# Editing a minibinder against a single-stranded DNA-binding protein

The target is the single-stranded DNA-binding protein of Asticcacaulis: MSTASFTTLIANVGRIDPTKTFGDDRQLATFSVAVSRRFKAKGETVEETDWYTVKTNLPHLINMIENHIKKGDQIIISGAQSHKTFDRQNGEKGMAVEIFAHAIQFNISKKPDAKDGANEAGQQQTHDLDDEIPF

The starting minibinder, our first template: SSFIEFILKNKGLSPEEILEIIRNLFKEAAVYIDDDDDFNDFDMFYVSAKSVLEDYAIFADDAKVAEKLRKLADDLNYNIVQDLIEDVKAAQ

Predicted starting complex, target first:
């Protein structure tokens, strides 16, 4: 029996890194995402942002990242979470949270453009629920 | 530069592997430099740079090579990553 984690984020895309290649045909795509939350403390609105690193080796997700995802997009990410700790220069501990994604969907809301009159495709989502991460 | 010297310490890697790692890190640094965000998070870039080395360790066929790559990732520090950024700026 193995253990697993399942994490879903609604997040905004930050830095998108160039896809890494290992030997002939193995690839890994990496990008950052931000999840922000707002709450009140002592009558003031406070905004906190958590940064995550998203990775995937699935070819269809890599294609989506390279060709369709842009900085600022809001997306829905599902995958396995892992953590890394490290020491900052000032001696404080830092932690990075990684998501190895098996599904990515755009969180897009489109308004119909009545002035164009053009046929617009409905919202499209790329969705892969059954892929397994081979780590 | 100290970044190049740092990468070249690992004599267990082929020249091709070393060059590929350098290319990937230079490309990631170029993206980081071009990001005009006021909250450009150096900690995230630093972890990303360590992850390049760790990713190569995961895909390594030889366990001794993987171990050397993990150690290289562990030894990567903020000053070396800053030198990487400066090397990329000078190359632009």
């Amino acid at each position: 029996m193995s253990t697993a984690s399942f994490t879903t984020l609604i997040a905004n895309v930050g830095r998108i890194d160039p896809t890494k290649t290992f030997g002939d045909d193995r690839q890994l795509a990496t990008f950052s995402v931000a999840v922000s939350r707002r709450f009140k403390a002592k009558g003031e609105t406070v905004e906190e942002t958590d940064w995550y690193t998203v990775k995937t080796n699935l070819p269809h997700l890599i294609n989506m990242i390279e060709n369709h995802i842009k900085k600022g997009d809001q997306i829905i990410i599902s995958g396995a979470q892992s953590h890394k700790t490290f020491d900052r220069q000032n001696g404080e501990k830092g932690m990075a949270v990684e998501i190895f994604a098996h599904a990515i969907q755009f969180n897009i809301s489109k308004k119909p453009d009545a002035k164009d009159g053009a046929n617009e495709a409905g919202q499209q989502q790329t969705h892969d629920l059954d892929d397994e991460i081979p780590f | 530069s100290s970044f190049i010297e740092f990468i070249l310490k690992n004599k267990g890697l082929s020249p091709e592997e070393i060059l590929e790692i350098i290319r990937n890190l230079f490309k990631e640094a170029a993206v980081y430099i071009d990001d005009d965000d006021d909250f450009n998070d150096f900690d995230m870039f630093y972890v990303s740079a360590k992850s390049v080395l760790e990713d190569y360790a995961i895909f390594a066929d030889d366990a001794k090579v993987a171990e050397k790559l993990r150690k290289l990732a562990d030894d990567l520090n903020y000053n070396i990553v800053q030198d990487l950024i400066e090397d990329v700026k000078a190359a632009q």

All structures and binding outcomes here are computer predictions, not measurements.

## The helices and their surroundings

The first mutant puts aspartate in place of the binder's Gln82, in helix 5, and is predicted to bind more weakly. Gln82 has no stable contact with the target, and the mutant cannot be placed reliably, so the contacts leave this loss unexplained.

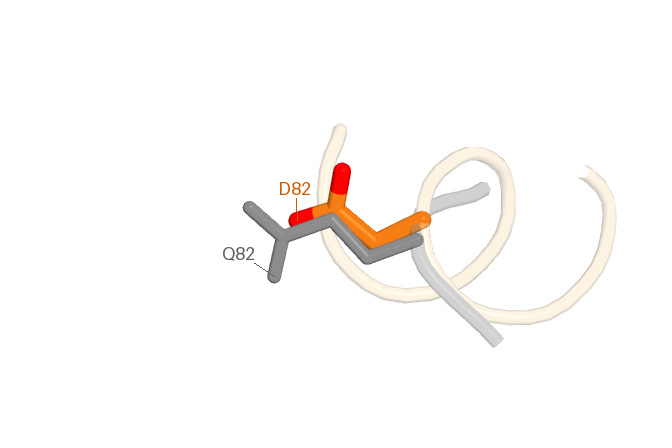
Aspartate in place of Gln82, overlaid on the template's pose, with the old side chain gray and the new one orange; target residues, blue elsewhere, are too distant to appear. Only one of the repeated predictions is pictured each time, with dashes for its possible hydrogen bonds; the text goes by what most predictions agree on, which may be fewer bonds.

Phenylalanine in place of Tyr56, in helix 3, is predicted to impair binding. The tyrosine rests against the target's Phe22, while the mutant has no clear binding position. Phenylalanine keeps the ring and drops only the hydroxyl, which suggests that the hydroxyl matters.

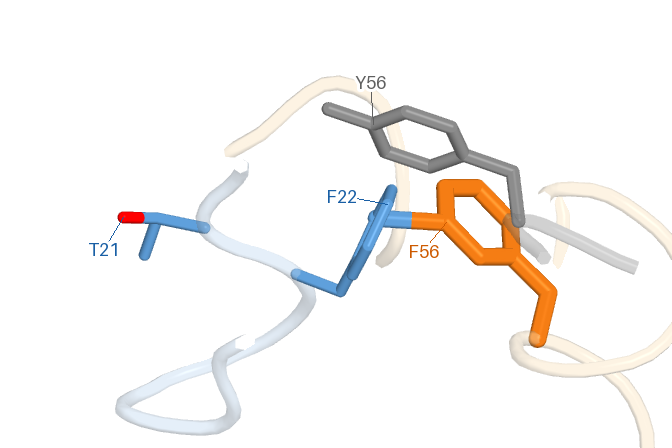
Phenylalanine in place of Tyr56, beside target Thr21 and Phe22.

Glutamine in place of Asn24, in helix 2, together with valine in place of the loop residue Asn77, gives a predicted loss. Asn24 only grazes the target's Lys20 and Thr21, and Asn77 makes no lasting contact. The mutant's placement is uncertain, and neither edit can be singled out.

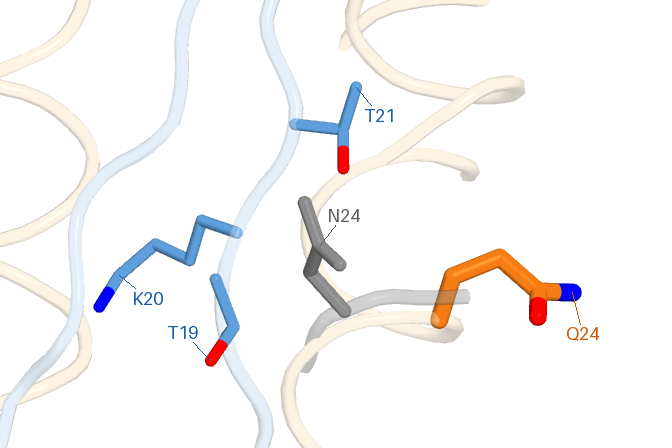
Glutamine in place of Asn24, overlaid on the template's pose near target Thr19, Lys20 and Thr21.

With proline in place of Glu28, in helix 2, the binder is predicted to bind more weakly. Glu28 forms a salt bridge with the target's Lys20 but also lies against the like-charged Asp17. No dependable complex emerges for the mutant. Proline lacks the backbone hydrogen that a helix needs, so it may distort this stretch.

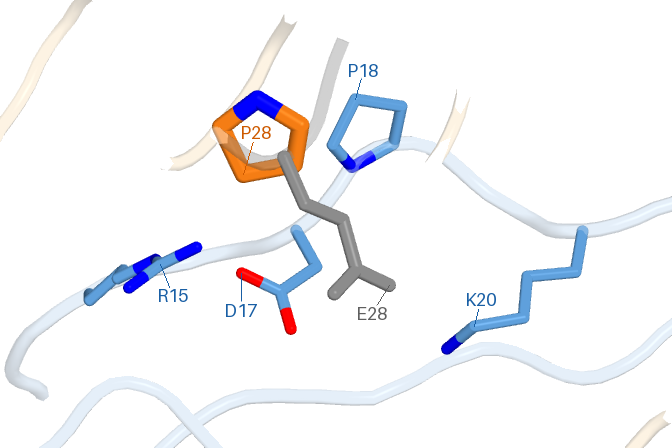
Proline in place of Glu28, with target Arg15, Asp17, Pro18 and Lys20.

Tyrosine in place of Phe59, in helix 3, is predicted to improve binding greatly. The ring still sits against the target's Phe22, and the backbone hydrogen bond to Arg26 survives. Packing against Arg26 is lost, as is the contact between binder Asp43 and target Phe86, but Tyr59 gains a hydrogen bond to the target's Asn57. The added hydroxyl probably helps by finding a polar partner at the edge of an aromatic contact. This mutant becomes the template.

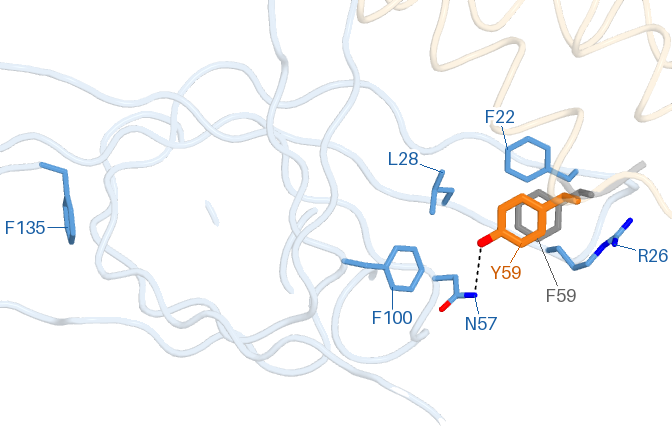
Tyrosine in place of Phe59, with target Phe22, Arg26, Leu28 and Asn57.

## The acidic loop and the face around target Lys20

Tyrosine in place of Asp37 and aspartate in place of Phe39, both in the loop before helix 3, bring a large predicted loss. In the template, Asp37 pairs with the target's Lys71, and Phe39 lies against its Ser32 and Trp51. The mutant has no convincing fit. A likely reason is that the edits put a ring where a charge was matched and a charge where a ring was packed, though their effects cannot be separated.

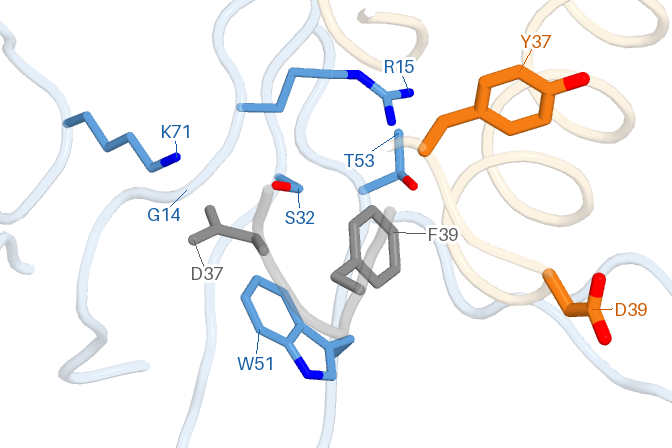
Tyrosine in place of Asp37 and aspartate in place of Phe39, overlaid on the template's pose near target Ser32, Trp51 and Lys71.

A mutant with leucine in place of Phe39 and arginine in place of Tyr56 is predicted to bind far more weakly. In this template, Tyr56 touches the target's Phe22 and hydrogen-bonds to the backbone of Thr21, a possible role for the hydroxyl removed earlier. The new contacts cannot be trusted, but each edit takes a ring away from an aromatic target residue, Trp51 or Phe22, and either could be costly.

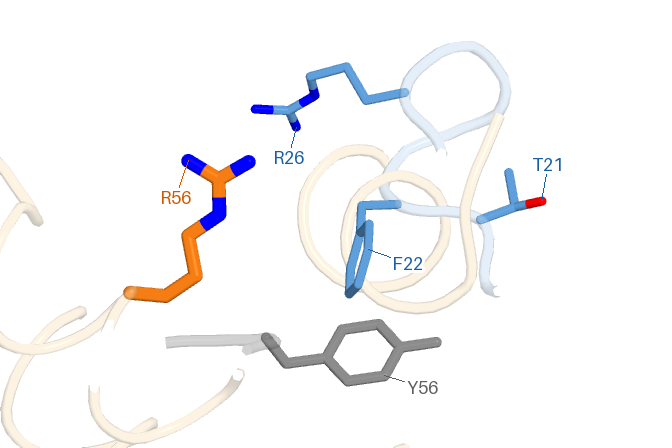
Arginine in place of Tyr56, overlaid on the template's pose near target Thr21, Phe22 and Arg26.

Aspartate in place of Glu54 and isoleucine in place of Asp55, neighbors in helix 3, are predicted to impair binding severely. Glu54 forms a salt bridge with the target's Lys84, while Asp55 forms one with its Lys55 and touches Phe22 and Leu28. The mutant's position is unresolved. Shortening one acid may strain the first bridge, and removing the other rules out the second.

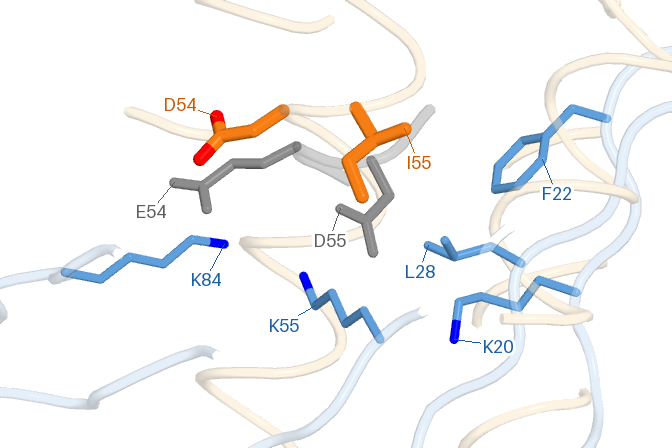
Aspartate in place of Glu54 and isoleucine in place of Asp55, overlaid on the template's pose near target Leu28, Lys55 and Lys84.

Methionine in place of Glu28 yields a large predicted gain. The salt bridge to the target's Lys20 goes, but so does the like-charge pairing with Asp17, and methionine settles against both Asp17 and Pro18. A neutral, flexible side chain seems to suit this spot, provided that, unlike proline, it also suits a helix.

Other contacts shift too. Binder Asn24 gains a hydrogen bond to the backbone of target Pro18, and binder Ser48 gains one to Arg15. Binder Asp55 moves its packing from Phe22 to Lys20, while Val31 loses touch with Pro18. Met28 joins Tyr59 in the template.

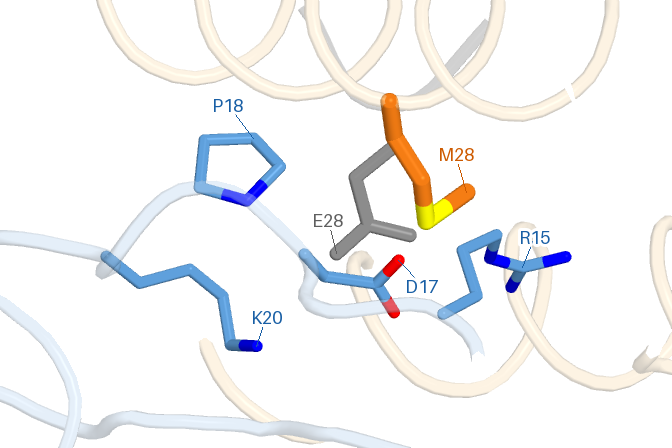
Methionine in place of Glu28, with target Arg15, Asp17, Pro18 and Lys20.

## Helix 3 along the target's strands

Tyrosine in place of Met44 is predicted to impair binding. The methionine only brushes the target's Phe86, whereas tyrosine presses against Phe86 and Arg88 and hydrogen-bonds to the latter. Elsewhere, however, binder Asn24 and Met28 lose their contacts with target Pro18, and Tyr56 loses its packing against Lys20. The bulkier ring may shift the binder, gaining local contacts at the expense of distant ones.

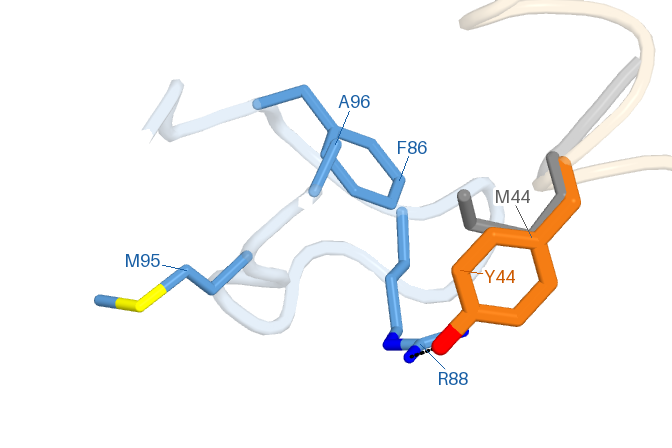
Tyrosine in place of Met44, with target Phe86, Arg88, Met95 and Ala96.

With proline in place of Asp55, the binder is predicted to bind much more weakly. Asp55 now forms salt bridges with both Lys20 and Lys55 of the target and lies against Leu28. The mutant finds no reliable seat. Proline cannot pair with either lysine and may also bend the helix.

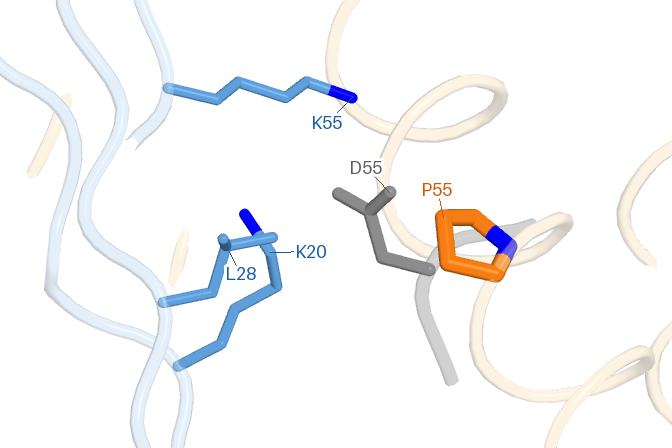
Proline in place of Asp55, overlaid on the template's pose near target Lys20, Leu28 and Lys55.

Histidine in place of Asp43 produces a large predicted loss. The aspartate lies against the target's Arg88, forms a salt bridge with it and hydrogen-bonds to the backbone of Gln89. Where the mutant would sit is unclear, but a mostly neutral ring is probably a poor substitute for an acid beside arginine.

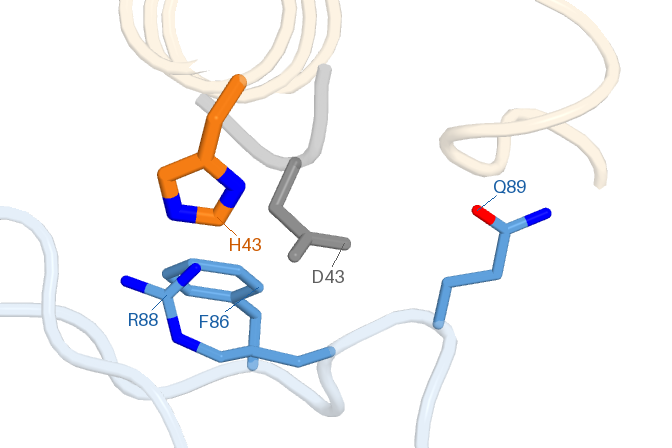
Histidine in place of Asp43, overlaid on the template's pose near target Phe86, Arg88 and Gln89.

Valine in place of Asp55 is predicted to impair binding sharply. It offers no charge to the target's Lys20 and Lys55, and no well-defined complex results. Isoleucine, proline and valine have now all appeared here in heavy losses, the latter two as lone edits. The missing negative charge is the simplest shared explanation.

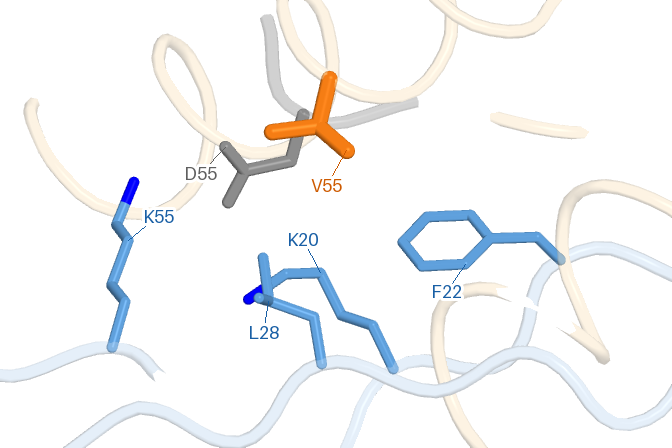
Valine in place of Asp55, overlaid on the template's pose near target Lys20, Phe22, Leu28 and Lys55.

## Helices 2 and 3 and the loop between them

Lysine in place of the binder's Glu20, in helix 2, combined with phenylalanine in place of Met44, gives a predicted loss. Glu20's hydrogen bond to target Thr21 gives way to a glancing contact with Thr21 and Gly23. Phe44 meets the target's Ser32 and Trp51 instead of Phe86. Meanwhile, binder Met28, Phe42 and Asp43 lose their packing against Pro18, Gln89 and Arg88, respectively. This echoes the disturbance seen with Tyr44, although the ring's effect is not isolated here.

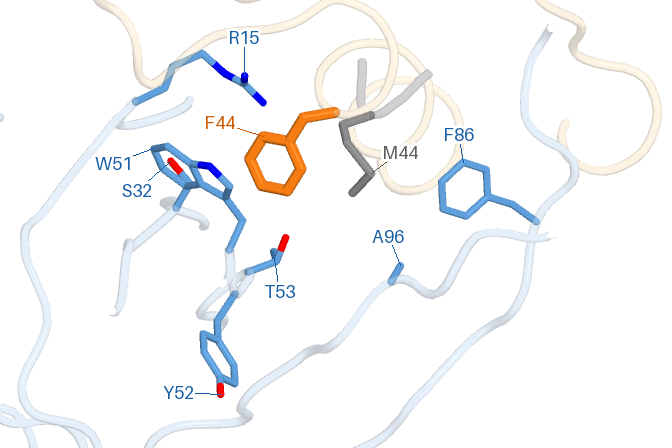
Phenylalanine in place of Met44, with target Arg15, Ser32, Trp51 and Phe86.

Arginine in place of Lys27, in helix 2, leaves predicted binding essentially unchanged. Both long, positive side chains lean on the target's Pro18, apparently doing the same job. The template keeps its lysine.

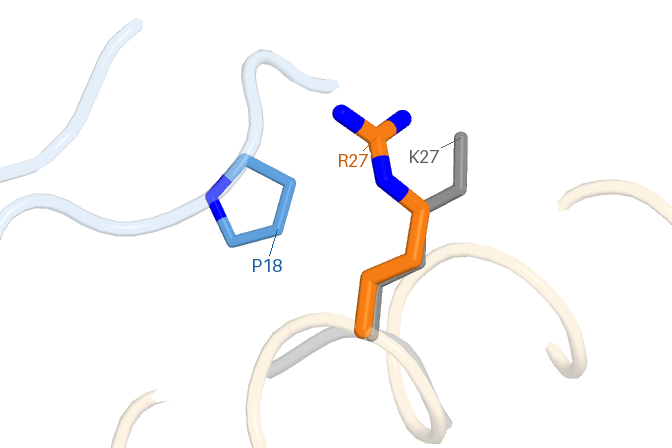
Arginine in place of Lys27, beside target Pro18.

A mutant with lysine in place of Glu20 and glutamate in place of Asp43 is predicted to bind more tightly. Binder position 20 exchanges its hydrogen bond to target Thr21 for one to the backbone of Gly23. Glu43 keeps the packing and salt bridge with target Arg88, along with the hydrogen bond to Gln89's backbone. The longer acid may reach these partners more comfortably, but neither edit is tested alone, so the gain belongs to the pair. Both enter the template.

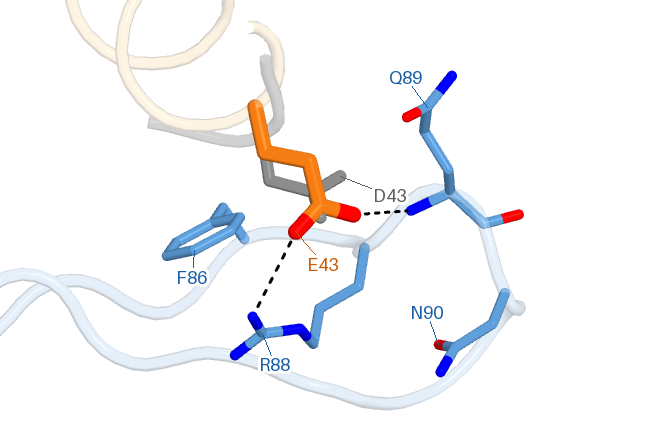
Glutamate in place of Asp43, with target Phe86, Arg88, Gln89 and Asn90.

Glutamine in place of the loop residue Asn40 and lysine in place of Glu54 lead to a large predicted loss. Asn40 hydrogen-bonds to the target's Arg15, and Glu54 pairs with its Lys84. The mutant cannot be positioned with confidence. Reversing the charge beside Lys84 plausibly turns attraction into repulsion, though the longer amide at position 40 could also contribute. The template stays as it is.

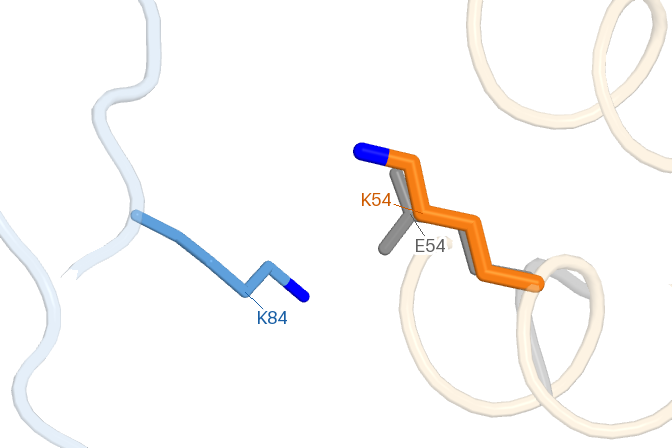
Lysine in place of Glu54, overlaid on the template's pose near target Lys84.

## The whole interface

The best design carries Lys20, Met28, Glu43 and Tyr59. Its interface is modelled with confidence, and it is predicted to bind far more tightly than the starting design.

Its sequence: SSFIEFILKNKGLSPEEILKIIRNLFKMAAVYIDDDDDFNDFEMFYVSAKSVLEDYAIYADDAKVAEKLRKLADDLNYNIVQDLIEDVKAAQ

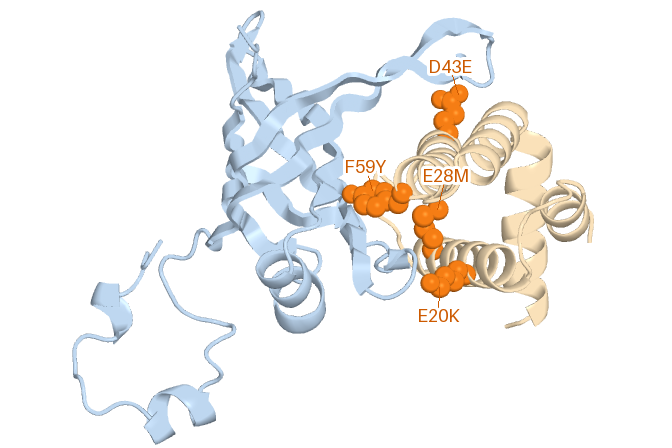
The final complex, with the target pale blue, the binder pale orange and the side chains that differ from the start as orange spheres.

The predictions favor a binder that meets this target's positive charges with acids. On helix 3, Glu43 pairs with target Arg88, Glu54 with Lys84, and Asp55 with Lys20 and Lys55. Lone edits give the clearest support for acids at positions 43 and 55. In the preceding loop, binder Asp35 and Asp37 both pair with target Lys71.

They also favor aromatic side chains against the target's rings: binder Phe39 at Trp51, and Tyr56 and Tyr59 at Phe22. At positions 56 and 59, tyrosine is preferred to phenylalanine, probably because it can hydrogen-bond as well as pack. At position 28, beside the target's Asp17 and Pro18, neutral methionine is preferred to an acid, while position 27 accepts lysine or arginine.

The predictions argue against proline in the contacting helices, against removing or reversing the paired charges of helix 3, and against an aromatic ring at position 44, where extra local contacts come with losses across the rest of the interface.